# Refining a minibinder against a winged helix-turn-helix regulator

The target is a winged helix-turn-helix transcriptional regulator from Methanomassiliicoccales.

Target sequence: MAVEGNGGPGEGNCSLPKEVADGLRDAGGREGLLSRIPDKDTLKAISDRHQALSDPVRLQIVHLLGASELCPCVLKDLTGLTDSKLSYHLSILEKAKLTEWRQNKNWRVYRLTDLGRSYLDGMII

Starting binder: DEEEDLKEFLEDLKEEAKEAIENGDDEKVKEIFKMINEFYDDFDIDDPELYEILEELKDLLDDYLS

The two are predicted to dock like this:
Amino acid sequence: MAVEGNGGPGEGNCSLPKEVADGLRDAGGREGLLSRIPDKDTLKAISDRHQALSDPVRLQIVHLLGASELCPCVLKDLTGLTDSKLSYHLSILEKAKLTEWRQNKNWRVYRLTDLGRSYLDGMII
Amino acid sequence: DEEEDLKEFLEDLKEEAKEAIENGDDEKVKEIFKMINEFYDDFDIDDPELYEILEELKDLLDDYLS
């Protein structure tokens, strides 16, 4: 529905239905709503995590690591990736803080971080 | 974006290669060299900047391994 411009608070030329205008005022107006936005660094971090998960291969890796800690050799076998492609995808997930690894003798053992687990558990399938 | 992610990955890999060379870790250098050769086939690299980073890294590893 187009809204006639009659100069509602904080909206410039945008007029609003009464219920919306009342709700906006009750929320503290423009400043009230803006105060609910996380800071730019937080929004960037959230965005980067979603970008890291916005790839079917990386989703596959996350689901595999959700079931068990794994070494790159097992991940490579299960995903069918080359060393270069696997290393690339793992680097993106690690940089987004969704996965991590520890050294166990000659193996790097990958696992989900607590953050990665939260994102996996929150996925709607 | 994916090209920026590739650039960052290659820059990190270049630093890892420099550390391996400084430490004389020949097995790590050979591992990275193999990965770089796979990279040319595995990714569709159109960006001249990505090509430049790849060539620098390959030259660095070739010089060490020669």

All structures and binding outcomes here are computed predictions, and none has been measured.

## Round 1: Asp42→Pro

The Asp42→Pro variant probably binds far less strongly than the starting design. Asp42, in the binder's second helix, hydrogen-bonds to the target's Thr82 and Ser84 and rests against Lys85. Proline cannot make those side-chain bonds and tends to distort helices, which may be why no reliable complex emerges. The starting design remains the running best.

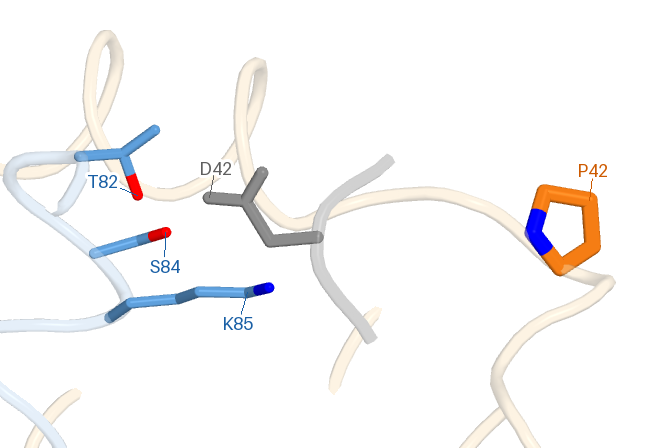
Asp42→Pro overlaid on the earlier pose, with the old side chain gray, the new one orange, and target residues Thr82, Ser84 and Lys85 blue. Each close-up shows one of several predicted models, with close polar atoms joined by dashes; a bond that most other predictions lack is treated as absent in the text.

## Round 2: Glu2→Ala, Asp5→Asn, Leu6→Pro, Phe9→Leu

In this variant, predicted recognition of the target is much poorer. All four replacements fall in the binder's first helix, where Asp5, Leu6 and Phe9 gather around the target's Tyr88 and Glu2 just grazes it. The binder can no longer be placed with confidence. A helix-breaking proline and the loss of an aromatic ring are both plausible causes.

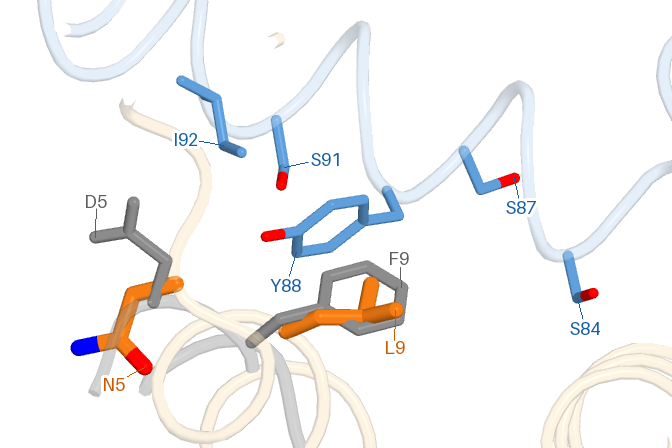
Phe9→Leu and Asp5→Asn on the earlier pose, beside target Ser87, Tyr88, Ser91 and Ile92.

## Round 3: Asp5→Glu, Met35→Leu

The predicted effect of this pair is unfavorable for binding. The binder's Glu5 keeps the old contacts with the target's Tyr88 and Ile92. In the second helix, Leu35 touches the target's Ser84 and Ser87 as methionine does, and adds Asp83. However, the binder's Lys34 loses its salt bridge to Asp83, which may outweigh its escape from the target's like-charged Lys76. Neither replacement is kept.

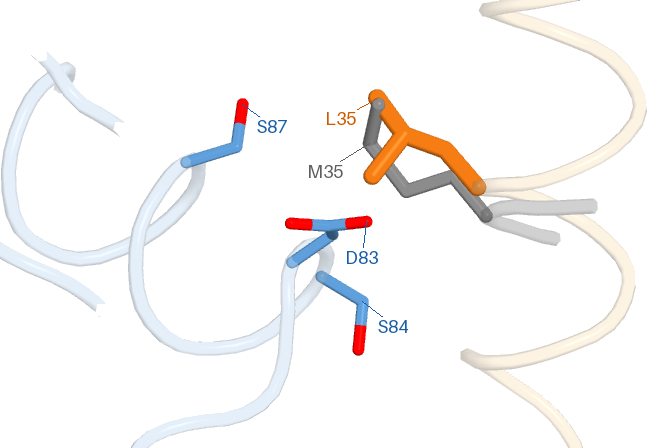
Met35→Leu beside target Asp83, Ser84 and Ser87.

## Round 4: Glu8→Asp, Met35→Ile

With these two replacements, binding is presumably enhanced, and the variant becomes the running best. The binder's Ile35 sits against the target's Asp83 and Ser84, giving up Ser87. The shorter Asp8 loses the salt bridge to the target's Lys95, and the binder's Asp42 loses its hydrogen bond to Ser84.

These contacts do not explain the gain. Compact, branched isoleucine may fit the surface better, but its effect cannot be separated from that of Asp8.

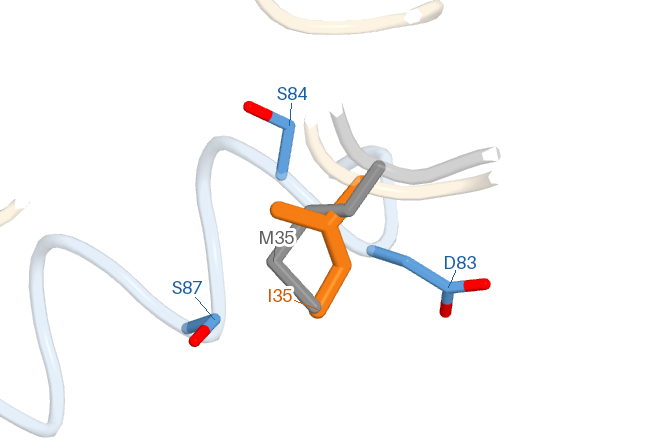
Met35→Ile with target Asp83, Ser84 and Ser87.

## Round 5: Glu38→His

The computed consequence of Glu38→His is a large loss in complex formation. Glu38, in the binder's second helix, hydrogen-bonds to the backbone of the target's Asp83 and Ser84. Histidine makes no lasting contact, and neighboring binder residues compensate poorly despite some new contacts with Ser84 and Ser87.

A carboxylate is a good acceptor for backbone NH groups. Here that seems worth the cost of sitting near Asp83's negative charge, and the glutamate stays.

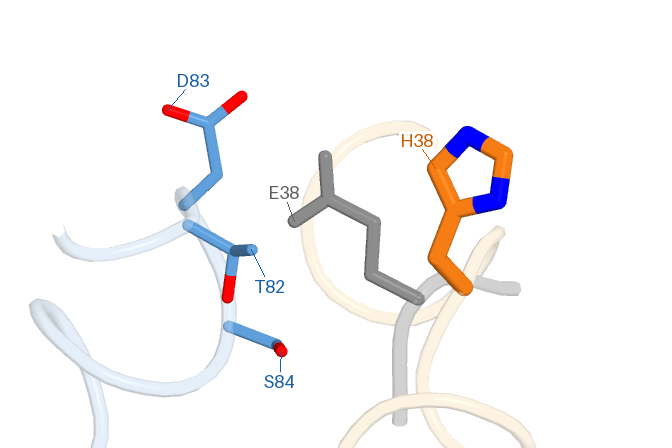
Glu38→His next to target Thr82, Asp83 and Ser84.

## Round 6: Lys34→Asn, Glu38→Gln, Phe39→Met, Ser66→Asn

This variant probably binds much more weakly than the running best, and it has no dependable docked position. Asn34 cannot form the binder's salt bridge to the target's Asp83, while Gln38 takes the charge off the group that grips the target's backbone. The binder's Phe39 only brushes Ser84 and its terminal Ser66 has no stable contact, so the first two replacements are the likelier culprits.

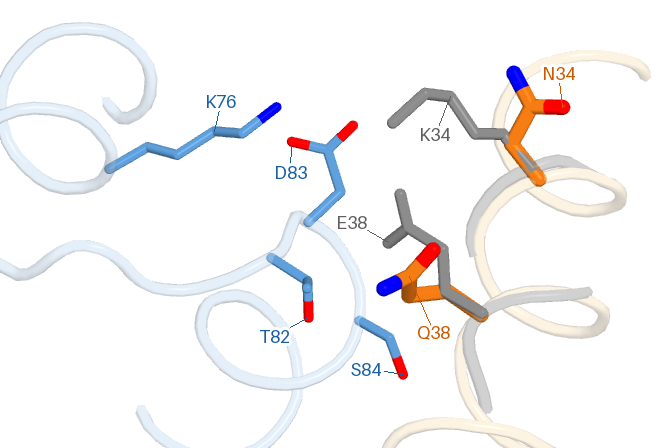
Glu38→Gln and Lys34→Asn on the earlier pose, with target Lys76, Asp83 and Ser84.

## Round 7: Leu6→His, Phe9→Ile, Asp12→Gly, Glu38→Pro

Modelled recognition of the target falls sharply, with no convincing complex. The binder's Leu6 and Phe9, both against the target's Tyr88, become more polar and smaller, respectively. Pro38 gives up the hydrogen bonds to the target's backbone. The binder's Asp12 makes no regular contact, but glycine there could loosen the first helix. Any of these might contribute.

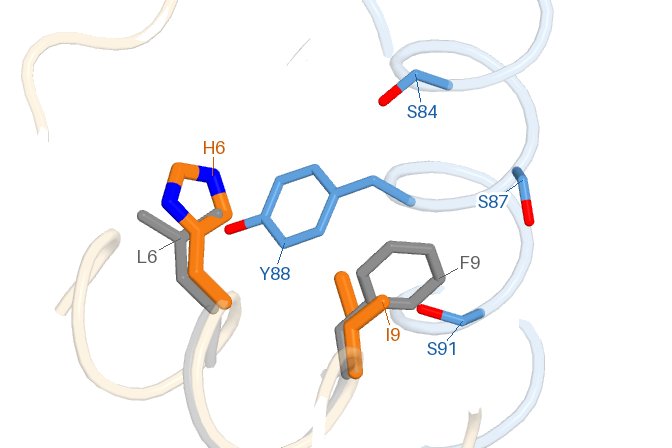
Phe9→Ile and Leu6→His on the earlier pose, near target Ser87, Tyr88 and Ser91.

## Round 8: Ile35→Tyr

Ile35→Tyr is predicted to be strongly unfavorable for binding. The binder's Tyr35 still touches the target's Asp83 but loses Ser84, and the binder's Glu38 loses its hydrogen bond to the Asp83 backbone. The ring is probably too bulky for a spot where the second helix must approach closely. Isoleucine stays.

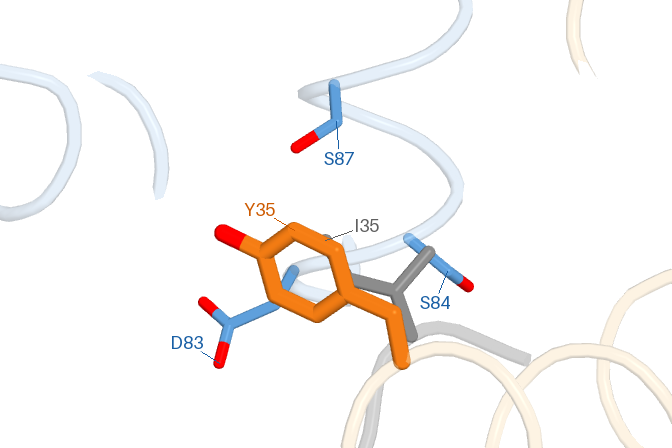
Ile35→Tyr beside target Asp83, Ser84 and Ser87.

## Round 9: Glu2→Ala, Asp5→Leu, Glu38→His, Asp42→Glu

With these four applied, binding is presumably much reduced, and the binder finds no settled position. Glu38→His was costly alone in round 5 and is the leading suspect. The binder's Glu42 also lengthens the side chain that bonds to the target's Thr82. Whether Leu5 suits the target's Tyr88 and Ile92, or the peripheral Ala2 matters, cannot be judged in this company.

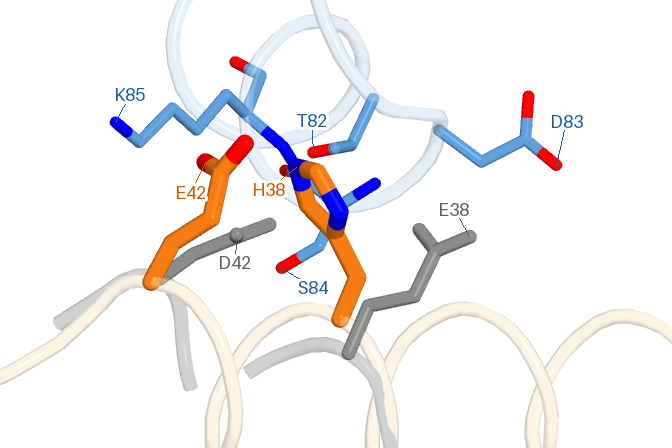
Glu38→His and Asp42→Glu on the earlier pose, along target Thr82, Asp83, Ser84 and Lys85.

## Round 10: Glu2→Lys, Phe9→Leu, Lys28→Gln, Lys34→Tyr

For complex formation, this set means a large predicted loss, leaving the docking uncertain. In the binder's second helix, Gln28 removes a positive charge near the target's Arg108, which ought to help, but Tyr34 forfeits the salt bridge to Asp83. In the first helix, Lys2 reverses a charge at the edge, and Leu9 offers less surface to the target's Ser87, Tyr88 and Ser91. No single cause is isolated.

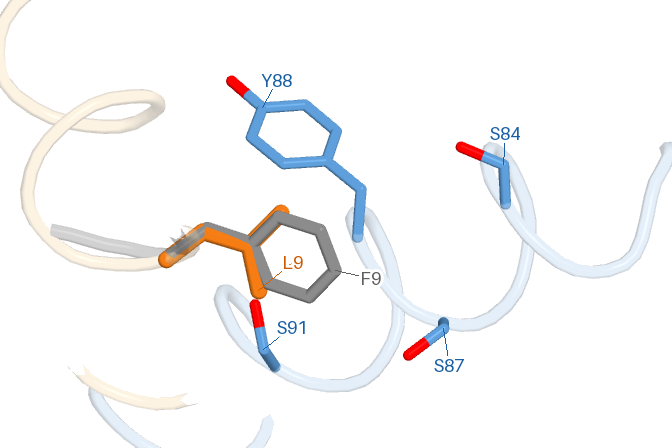
Phe9→Leu on the earlier pose, facing target Ser87, Tyr88 and Ser91.

## Round 11: Lys18→Arg, Glu38→Gln, Phe39→Met, Asp62→Ser

This variant is likely to bind far less strongly, and it yields no trustworthy arrangement. The binder's Lys18 and Asp62, in the first and third helices, have no persistent target contacts. That directs suspicion to the pair shared with round 6. Of the two positions, 38 is much more engaged, suggesting that a neutral amide cannot replace its carboxylate against the target's backbone.

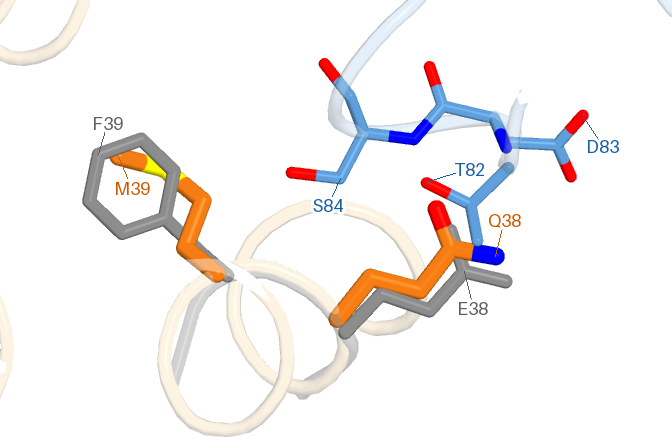
Glu38→Gln and Phe39→Met on the earlier pose, by target Thr82, Asp83 and Ser84.

## Round 12: Glu2→Trp, Phe9→Tyr, Lys28→Gln, Phe43→Trp

Here, recognition of the target is expected to be far poorer, and the modelled complex is unreliable. The binder's Phe9 and Phe43, the latter in the loop after the second helix, both touch the target's Tyr88, with Phe43 also meeting Lys85. Enlarging both rings and adding Trp2 nearby may crowd this patch, although a contribution from Gln28 cannot be excluded.

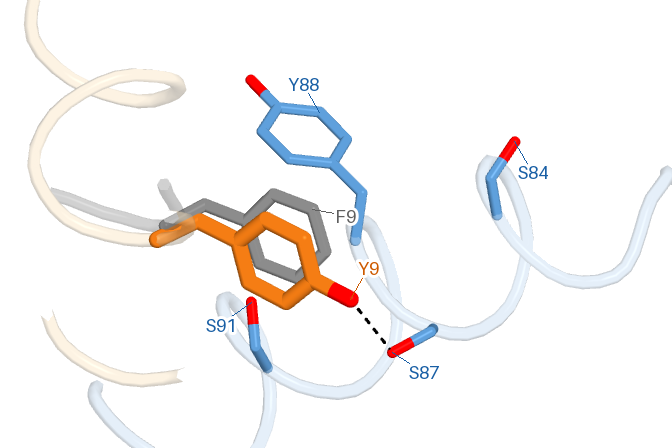
Phe9→Tyr with target Ser87, Tyr88 and Ser91.

## Round 13: Asp5→Ser, Phe43→Leu

The computed effect of this pair is very unfavorable, and no well-defined complex forms. Both replacements shrink binder side chains that touch the target's Tyr88. Asp5 also reaches the target's Ile92, and Phe43 its Lys85. Together with round 12, this hints that the patch is sensitive to size in both directions.

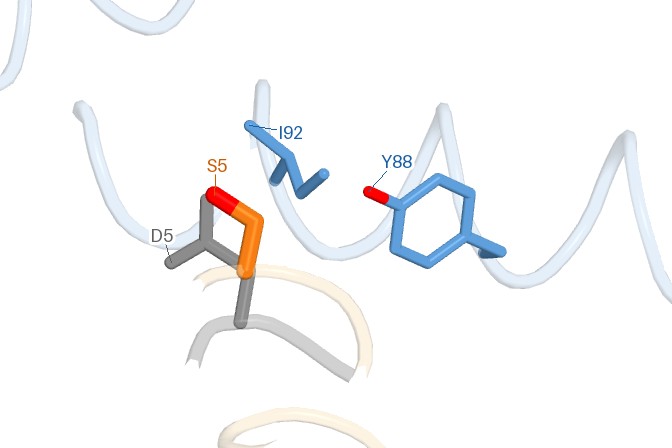
Asp5→Ser beside target Tyr88 and Ile92.

## Round 14: Leu6→Met

With Leu6→Met applied, predicted binding is enhanced, making this the running best. The binder's Met6 lies against the target's Tyr88 just as leucine does, so the contacts alone show no reason for the gain. Methionine is flexible and its sulfur interacts well with aromatic rings, so it may fit more snugly. As a lone replacement, it earns the credit.

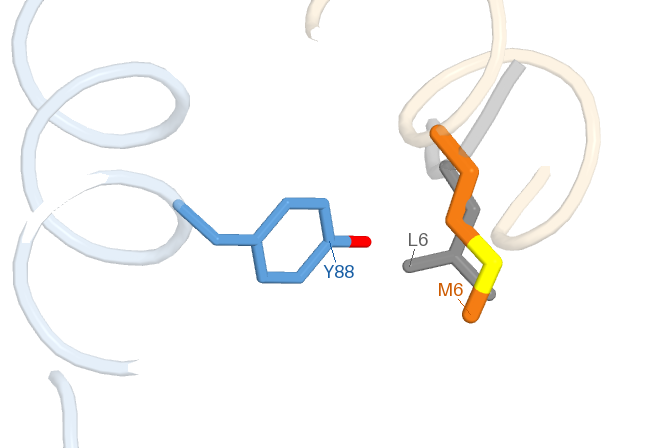
Leu6→Met against target Tyr88.

## Round 15: Glu38→Arg, Asp42→Arg

The modelled consequence of this pair is a severe loss of binding, with no credible placement. Two binder carboxylates that hydrogen-bond along the target's Thr82, Asp83 and Ser84 become long, positive side chains. Pairing with Asp83 might look attractive, but arginine cannot accept those hydrogen bonds, and the target's Lys76 and Lys85 may repel it.

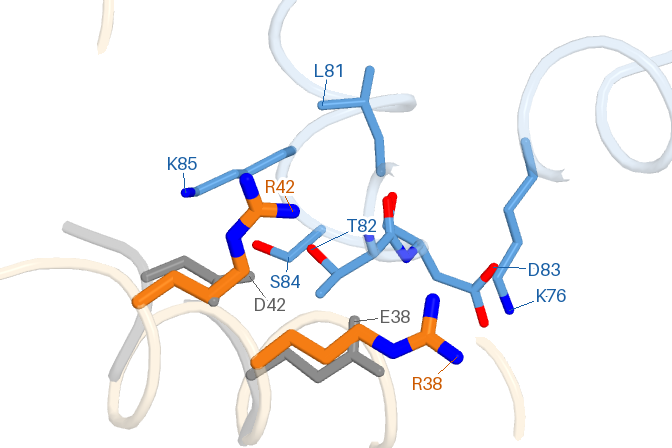
Asp42→Arg and Glu38→Arg on the earlier pose, with target Lys76 and the stretch from Leu81 to Lys85.

## Round 16: Phe9→Ala, Ile35→His, Asp42→Trp, Phe43→Val

This variant probably binds far more weakly, and its position on the target is unresolved. The binder's Ala9 and Val43 strip two rings from around the target's Tyr88. His35 puts a polar ring against the target's Asp83 and Ser84, and Trp42 swaps the small partner of Thr82 for a very large one. So much changes that blame cannot be assigned.

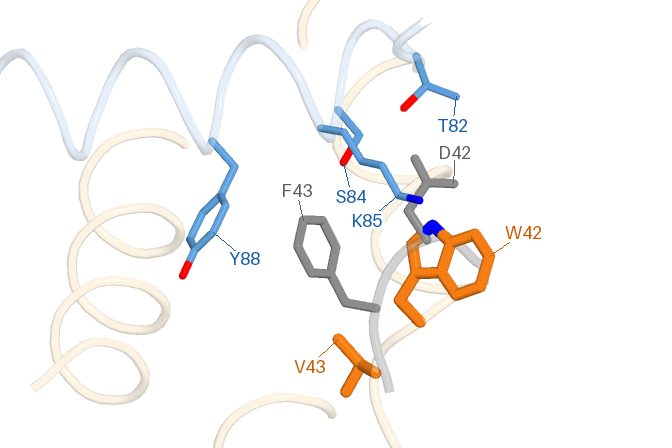
Asp42→Trp and Phe43→Val on the earlier pose, near target Thr82, Ser84, Lys85 and Tyr88.

## Round 17: Lys34→His

In the Lys34→His variant, predicted recognition is essentially intact. The binder's His34 trades the salt bridge with the target's Asp83 for a hydrogen bond and close contact, and it avoids the like-charge encounter with Lys76. The binder's Phe39 gains a backbone hydrogen bond to Ser84, while Ile35 loses touch with Asp83. These changes apparently cancel, and the running best keeps its lysine.

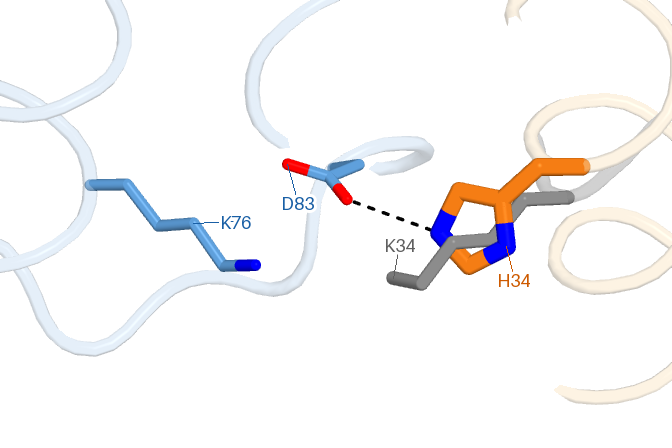
Lys34→His with target Lys76 and Asp83.

## Round 18: Lys28→Glu, Val29→Ala, Glu31→Arg, Phe39→Met

The predicted effect of these second-helix replacements is favorable, and all four enter the running best. The binder's Glu28 turns a repulsion with Arg108, on a target strand, into a salt bridge. That is the most obvious explanation, though it is not tested alone, and the binder's Arg31 brings a new positive charge near the same arginine.

In the binder, Ala29 stays clear of the target and Met39 only skims it. Glu38 gains side-chain contact with the target's Asp83, Asp42 regains its hydrogen bond to Ser84, and Phe43 now touches that serine too. Met39 is tolerated here, which strengthens the case against Gln38 in rounds 6 and 11.

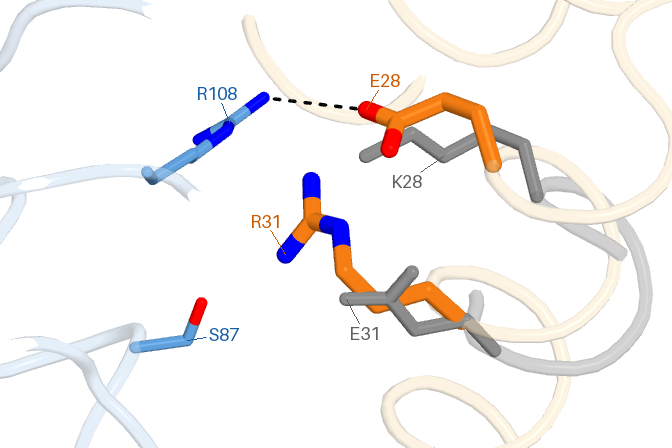
Lys28→Glu and Glu31→Arg with target Ser87 and Arg108.

## Round 19: Glu2→Gln, Asp8→Ala, Arg31→Gln, Asp42→Asn

With these applied, binding is presumably greatly reduced, so the running best stands. The binder docks differently. Its Asn42 leaves the target's Thr82, Ser84 and Lys85 to touch Ile92 and form a backbone hydrogen bond with Lys95. Gln31 moves from near the target's Arg108 to the edge of Lys85, while Gln2 and Ala8 lose their faint contacts. Asp42 is the best connected of the four original residues, so losing its charge plausibly drives the shift.

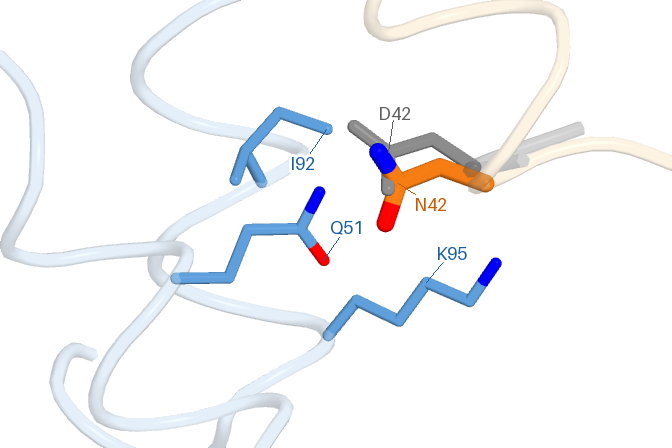
Asp42→Asn with the old binder overlaid on the new pose, near target Gln51, Ile92 and Lys95.

## The final design

The best design overall comes from round 18. It carries Leu6→Met, Glu8→Asp, Lys28→Glu, Val29→Ala, Glu31→Arg, Met35→Ile and Phe39→Met. Its modelled interface is confident, and it is predicted to bind far better than the start.

Final binder: DEEEDMKDFLEDLKEEAKEAIENGDDEEAKRIFKIINEMYDDFDIDDPELYEILEELKDLLDDYLS

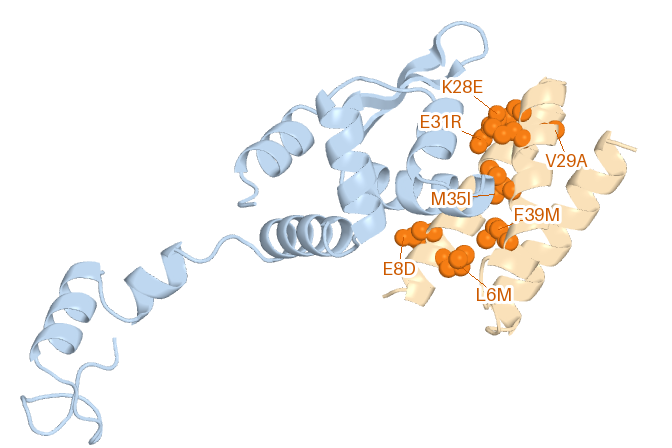
The final complex, with the target pale blue, the binder pale orange and the side chains that differ from the start as orange spheres.

## What this target wants

Along the target's Thr82 to Lys85, the predictions favor two binder carboxylates: Glu38 for the backbone of Asp83 and Ser84, and Asp42 for Thr82 and Ser84. Every variant replacing either fares much worse, even with the corresponding amide, though most carry other replacements too. Between them and the binder's position 34, where lysine or histidine can engage Asp83, position 35 does best with a medium aliphatic side chain such as isoleucine.

Around the target's Tyr88, the predictions favor the binder's Asp5, Met6, Phe9 and Phe43. Methionine has direct support, while the case for the others rests on combined replacements. Near the target's Arg108, acidic partners appear welcome, and the final binder supplies salt bridges from Glu16 and Glu28. A salt bridge to the target's Lys95 seems dispensable.

The predictions argue against prolines in the contacting helices, a bulky ring at binder position 35, resizing the two phenylalanines, and neutral or positive side chains at positions 38 and 42.